# Nanobody mutations at an interface with ribosome-binding factor A

The starting design is a nanobody (VHH) modelled against ribosome-binding factor A from Pelobacter propionicus.

Target sequence: MSKRSEKLAETIHETISSILSRGLNDPRIGFVTLTAVDVVEDLSIARIYFTAIGDRDARKNSEAGLNSAKGYLRRELGKVLTIRHIPELIFKYDESQEYGNRIDSILREIATEHDRDDSEHS

Starting nanobody: EVQLLESGGGEVQPGGSLRLSCAASGFTSPGLLMHWYRQAPGKQREWVSTINSGGRTLYAESVKGRFTISRDNAKNTLYLQMSSLRAEDTAVYYCAREASLFGPDLVWGQGTLVTVKP

Backbone model:
């Protein structure tokens, strides 16, 4: 693993998180957080992993909303980076988060209430 | 040196209102998700509300219609407007957010006490 790809991943993670934290105007993006950025060795692709609160449909909607914004995000990233070719951005749901306890109390609370605050929850 | 600091707690009569604040410092960006939790004496900490960066909100059933979560990204501050307060709302209230560079862990504040007197 190269130090260059790791350093770029850190910069992308910080910059994308900053842009997203100011809000996107896409209602498909639900309650998401970024967990990791992985940049391939030739720096052509950055995979941005996320988790989401909600069922499979909420996850799919968030993935669709995030990926529809990737052109905008890539342009904003280009304003920060001084490299010639900005990596292609791909947002992927982080399957490993199903073992972790992050936001676990929120999910458990939603499930036990049998209530839908914004739509279907399991 | 990331830090969350809650304020605005105090004593209030049943039916009253309070506004809690949570000031974030040391973070490189505002949080994507920000949360309120509370812990009553002798009870486990429970989730109260969550807000995303776009302003969408989730609430625990016990507080729906009475509490409103909001955030001011320019001030890096999270709020909880509480109204129609009841004795069961007495608790230490905590804010939490995700550490954007360090994986899935939450950063917690120290808490602010809300007491609803009979």
């Amino acid at each position: 693993m190269s130090k260059r790809s790791e350093k770029l991943a850190e910069t992308i993670h910080e910059t994308i998180s900053s842009i997203l934290s100011r809000g996107l105007n896409d209602p498909r993006i639900g309650f998401v957080t970024l967990t990791a950025v992985d940049v391939v060795e030739d720096l052509s692709i950055a995979r941005i992993y996320f988790t989401a609160i909600g069922d499979r449909d909420a996850r799919k909607n968030s993935e669709a909303g995030l990926n529809s914004a990737k052109g905008y995000l890539r342009r904003e990233l280009g304003k920060v980076l001084t490299i010639r070719h900005i990596p292609e951005l791909i947002f992927k749901y982080d399957e490993s988060q199903e073992y972790g306890n992050r936001i676990d109390s929120i999910l458990r609370e939603i499930a036990t209430e049998h209530d839908r605050d914004d739509s279907e929850h399991s | 040196e990331v830090q969350l600091l809650e304020s605005g707690g105090g004593e209030v009569q049943p039916g009253g209102s309070l506004r809690l604040s949570c000031a974030a410092s040391g973070f490189t960006s505002p949080g994507l998700l920000m949360h309120w939790y509370r812990q009553a004496p002798g009870k486990q900490r429970e989730w109260v509300s969550t807000i995303n960066s776009g302003g969408r909100t989730l609430y625990a059933e016990s507080v729906k219609g009475r509490f409103t979560i909001s955030r001011d990204n320019a001030k890096n501050t999270l709020y909880l407007q509480m109204s129609s307060l009841r004795a069961e709302d007495t608790a230490v209230y905590y804010c939490a957010r995700e550490a954007s560079l360090f994986g899935p862990d939450l950063v917690w504040g120290q808490g602010t006490l809300v007491t609803v007197k009979p």

Numbering is sequential along each chain, with no antibody scheme applied. CDR1 lies across the target helix carrying S18 to S21 and reaches the strand at V32 and T33. CDR2 hydrogen-bonds to the backbone of the target loop around G30, while framework W47 rests against target I106 and I110.

The structures and every shift in binding come from computation, with nothing measured at the bench. Each step is compared with the parent sequence, the best design up to that point.

## Step 1: L33F

In CDR1, L33 sits against target F31 and V32. Phenylalanine here is predicted to impair binding severely. No reliable pose emerges, possibly because the ring is too bulky for the space.

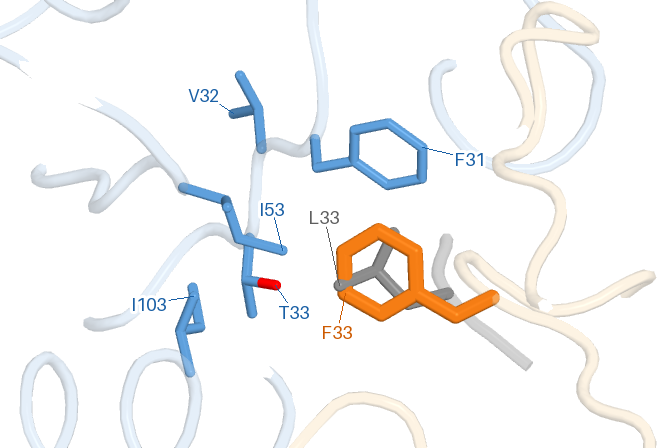
L33F beside target F31, V32 and I53, with the old side chain gray, the new one orange and target residues blue. These views use one predicted model apiece and draw its polar contacts as dashes; a bond that most other predictions lack is treated as absent in the text.

## Step 2: T28R and F102R

Neither T28 in CDR1 nor F102 in CDR3 touches the target consistently. With arginine at both, computed binding goes up, and the pair enters the parent sequence.

Binder R28 forms a salt bridge with target E14, and binder R102 with target E10. The nanobody shifts, bringing its L33 against target I53. Complementing the acidic helix face probably helps, though the credit cannot be divided.

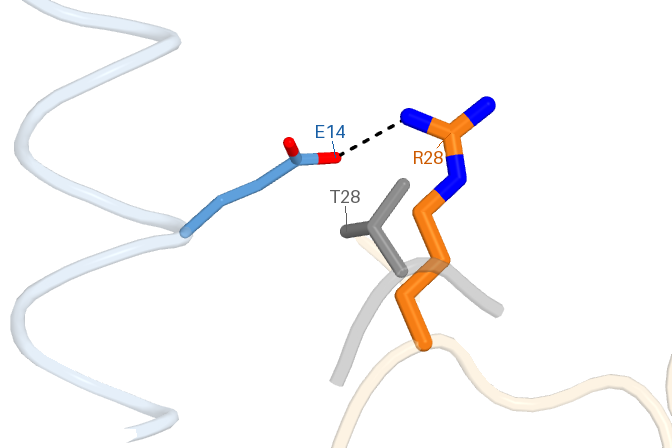
T28R shown with target E14.

## Step 3: N52P and Y59F

Within CDR2, N52 hydrogen-bonds to the target's G30 backbone and leans on F31, while Y59 has no lasting contact. Changing both is expected to hurt badly, and the complex cannot be modelled with confidence. Proline lacks asparagine's amide and constrains the backbone, making it the likelier cause.

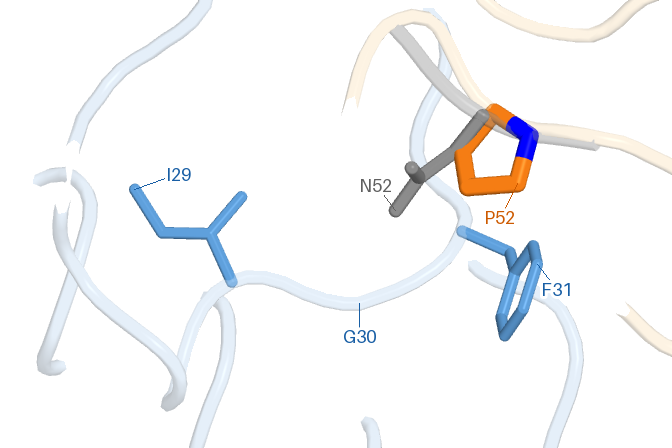
N52P overlaid on the parent's pose, near target I29, G30 and F31.

## Step 4: R56M and L101S

CDR2's R56 hydrogen-bonds to the target's I29 backbone and touches F31, and CDR3's L101 meets target H13 and E14. Computed binding stays about level, so neither mutation is kept.

In a shifted pose, M56 retains the F31 contact without the hydrogen bond, S101 disengages, and binder L33 leaves target I53. These lost contacts appear dispensable here.

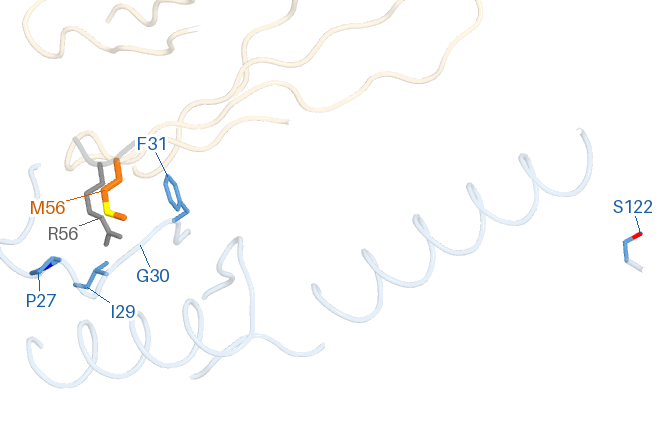
R56M alongside target P27, I29, G30 and F31.

## Step 5: N52E and R102Y

This step replaces binder N52, which contacts target G30 and F31, and binder R102, the partner of target E10. Computed binding drops sharply, leaving no dependable pose. Glutamate cannot donate a hydrogen bond to a backbone carbonyl and tyrosine cannot form a salt bridge, so either could be responsible.

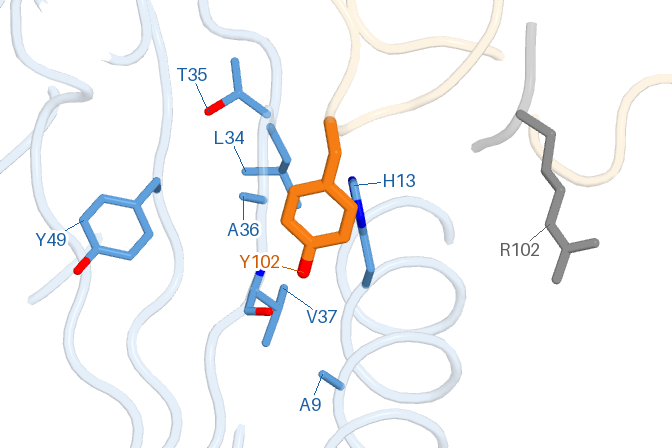
R102Y superimposed on the parent's pose, with target H13, L34, T35 and Y49.

## Step 6: S53G and P104E

S53 in CDR2 hydrogen-bonds to the target's L20 backbone and touches S21. P104 in CDR3 has no stable contact in this parent. The pair is predicted to strengthen binding and is carried forward.

G53 only grazes target L20 to G23, and E104 finds no regular partner, but the pose adjusts so that binder L32 reaches target S17. Glycine may give the nanobody room to settle against the helix.

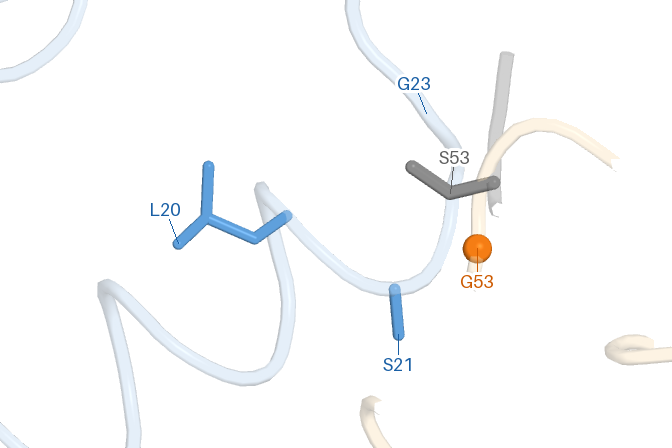
S53G next to target L20, S21 and G23.

## Step 7: G53N

Binder G53, which skims the end of that helix, becomes asparagine. This is predicted to weaken binding, so glycine stays.

N53 restores the hydrogen bond to target L20 and the contact with S21. However, the nanobody moves, separating its L32 from target S17 and its L33 from target I53. The hydrogen bond seems to be worth less than the fit glycine allows.

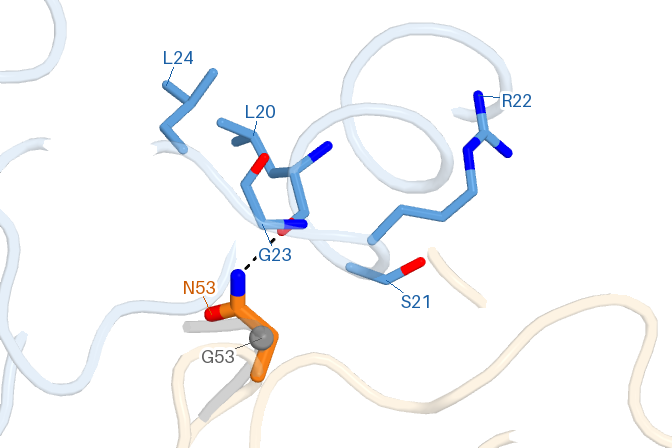
G53N with target residues L20 through L24.

## Step 8: S29Y

S29 in CDR1 touches target S18. Tyrosine is predicted to improve binding and joins the parent sequence.

Y29 covers both S17 and S18 of the target, and binder L33 gains contact with target T33. Those small serines probably leave a shallow helix surface that suits a broad ring.

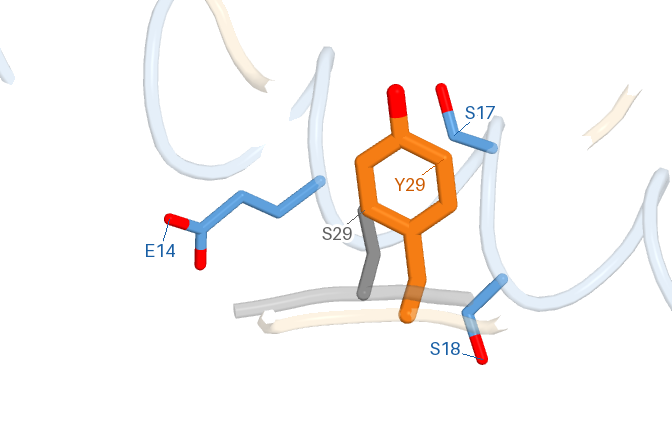
S29Y beside target E14, S17 and S18.

## Step 9: R28H and E104W

Binder R28 is salt-bridged to target E14, while binder E104 just brushes target I103. Replacing them makes little difference to predicted binding, and the parent sequence stands.

H28 hydrogen-bonds to E14, and W104 lies against target E98 and Y99. The added aromatic contact may offset the lost salt bridge, or both mutations may be nearly neutral.

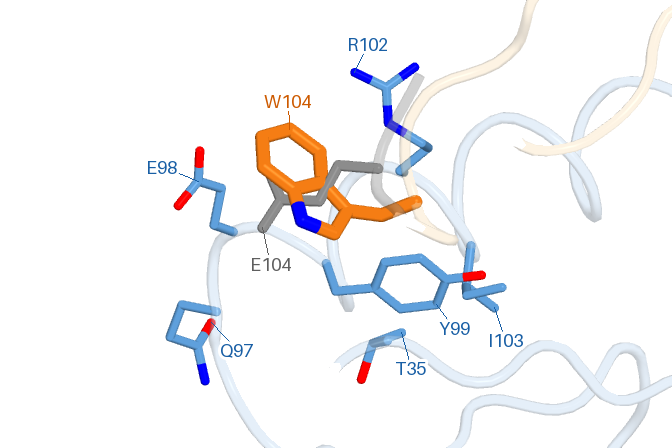
E104W among target E98, Y99, R102 and I103.

## Step 10: L32S and R56Q

CDR1's L32 spans target S17, L20, S21 and T33. Binder R56 hydrogen-bonds to the backbone of target P27 and I29 and rests on F31. Together, the mutations are expected to hurt greatly.

No convincing pose results. Since position 56 tolerates methionine in step 4, losing leucine's hydrophobic bulk is the stronger suspect, although glutamine could also contribute.

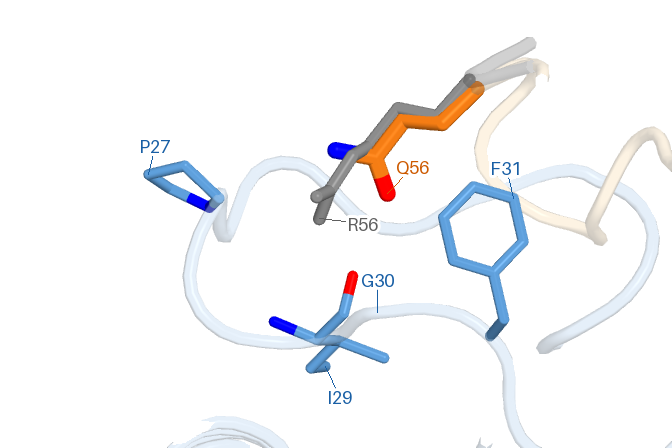
R56Q placed on the parent's pose, near target P27, I29 and F31.

## Step 11: N52I and G103L

Binder N52 engages target G30 and F31, and G103 in CDR3 lightly touches target L34, T35 and I103. Computed binding falls steeply, and the nanobody's placement becomes uncertain. Isoleucine's side chain cannot hydrogen-bond, and leucine may crowd the target strand.

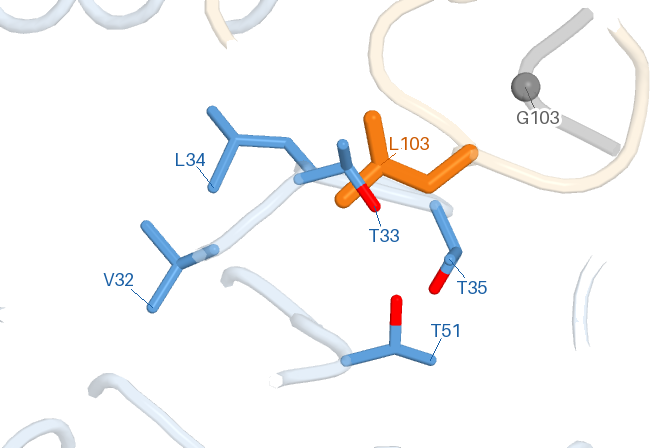
G103L overlaid on the parent's pose, by target T33, L34 and T35.

## Step 12: Y29F and L58Q

Binder Y29 lies over target S17 and S18, and CDR2's L58 contacts target F31 and I53. The prediction is much weaker binding, with no trustworthy pose. A polar amide probably suits that hydrophobic patch poorly, but loss of the tyrosine hydroxyl may matter too.

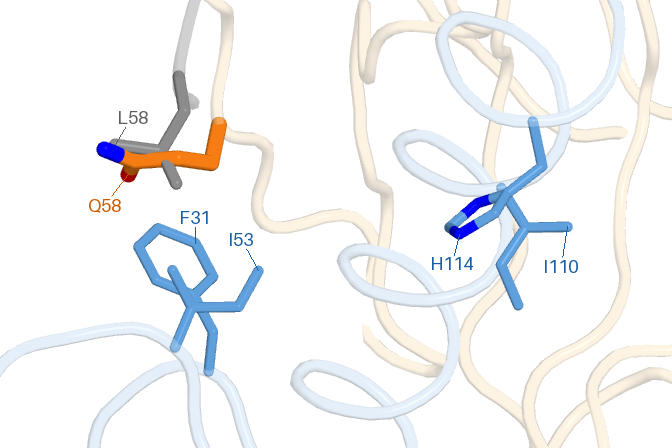
L58Q with target F31, I53 and I110.

## Step 13: Y29N

Here binder Y29 alone changes, removing the ring from target S17 and S18. Asparagine is predicted to impair binding heavily.

N29 reaches only S18. As the pose moves, binder L33 loses target T33 and I53, and binder W47 loses target I110. The ring apparently helps seat the wider interface.

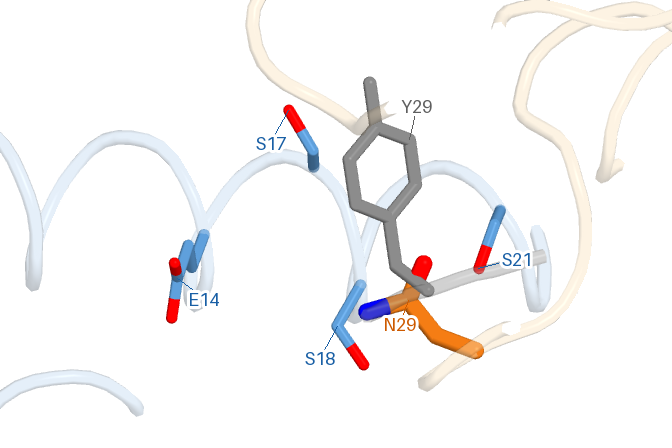
Y29N near target S17, S18 and S21.

## Step 14: L32P and E104P

Binder L32 bridges the target's S17 to S21 stretch and T33, whereas binder E104 scarcely reaches target I103. With proline at both, computed binding goes down.

P32 keeps only target L20, and P104 meets target Y99. Binder Y29 leaves target S17 to hydrogen-bond with E14, which loses its salt bridge to binder R28. The backbone of binder P30 gains a hydrogen bond to S17. Proline probably reshapes CDR1 at a cost these new bonds do not repay.

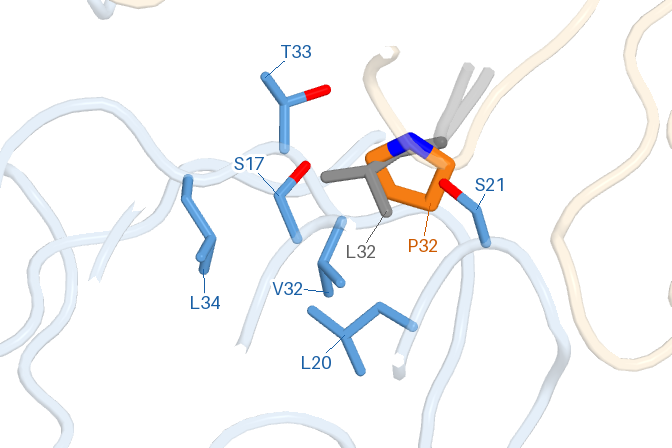
L32P among target S17, L20, S21 and T33.

## Step 15: G53E

Glutamate replaces binder G53, which makes glancing contact with target L20 to G23. This is expected to hurt considerably.

E53 hydrogen-bonds to target S17 in an altered pose. Binder N52 gains hydrogen bonds to target V32 and T33, and binder L33 meets target I103, but binder R28 and Y29 lose target E14 and S17, respectively. As with asparagine, accommodating a side chain seems to displace useful CDR1 contacts.

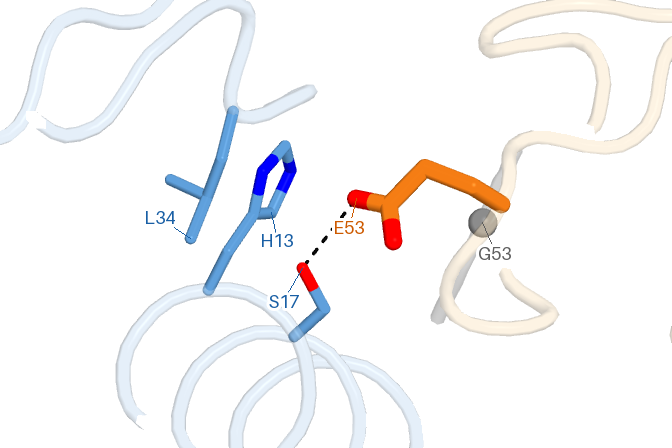
G53E with target H13, S17 and L34, the parent nanobody overlaid on the new pose.

## Step 16: Y29F and L32P

Binder Y29 covers target S17 and S18, and binder L32 touches target S17, L20, S21 and T33. The combination is predicted to weaken binding and is not kept.

F29 has no persistent contact, and P32 retains only L20 and T33. After a shift in pose, the binder's G31 backbone hydrogen-bonds to target S21, and binder E98 and L106 engage target R102, the former through a salt bridge. Reduced helix coverage by CDR1 plausibly outweighs these gains.

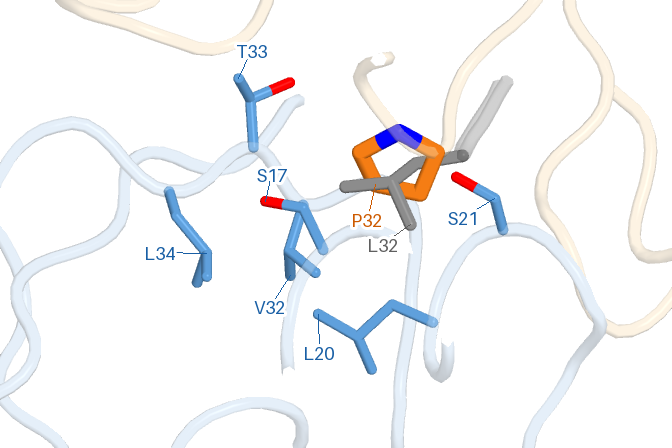
L32P shown with target L20, S21, V32 and T33.

## What this target wants from a binder

The best design is the one from step 8, carrying T28R, S29Y, S53G, F102R and P104E. Its predicted binding is far stronger than that of the start.

Final nanobody: EVQLLESGGGEVQPGGSLRLSCAASGFRYPGLLMHWYRQAPGKQREWVSTINGGGRTLYAESVKGRFTISRDNAKNTLYLQMSSLRAEDTAVYYCAREASLRGEDLVWGQGTLVTVKP

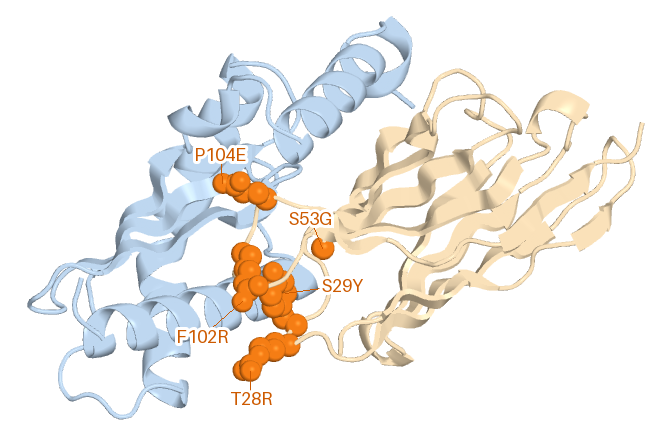
The whole final complex, with the target pale blue, the nanobody pale orange and side chains that differ from the start as orange spheres.

The predictions favor a CDR1 that covers the target's helix and strand, with tyrosine at binder position 29 and leucines at 32 and 33. Position 28 suits a partner for target E14, such as arginine. Binder R102 and E104 are less certain contributors, since each arrives with another mutation and neither holds a steady contact in the final model.

In CDR2, the predictions favor asparagine at 52 for the target's loop backbone, glycine at 53 for room, and leucine at 58 for the target's F31 and I53 patch. The evidence for binder positions 28, 32, 52 and 58 comes only from paired mutations. Framework Y37 and W47, with CDR3's D105 and L106, complete the interface along the target helix from R102 to E113, though their importance is untested.

Binder positions 56, 101 and 104 appear more tolerant. The changes to avoid, going by the predictions, are phenylalanine at 33, a small polar residue at 29, proline or serine at 32, replacement of N52, glutamine at 58, and added bulk at 53 or possibly 103.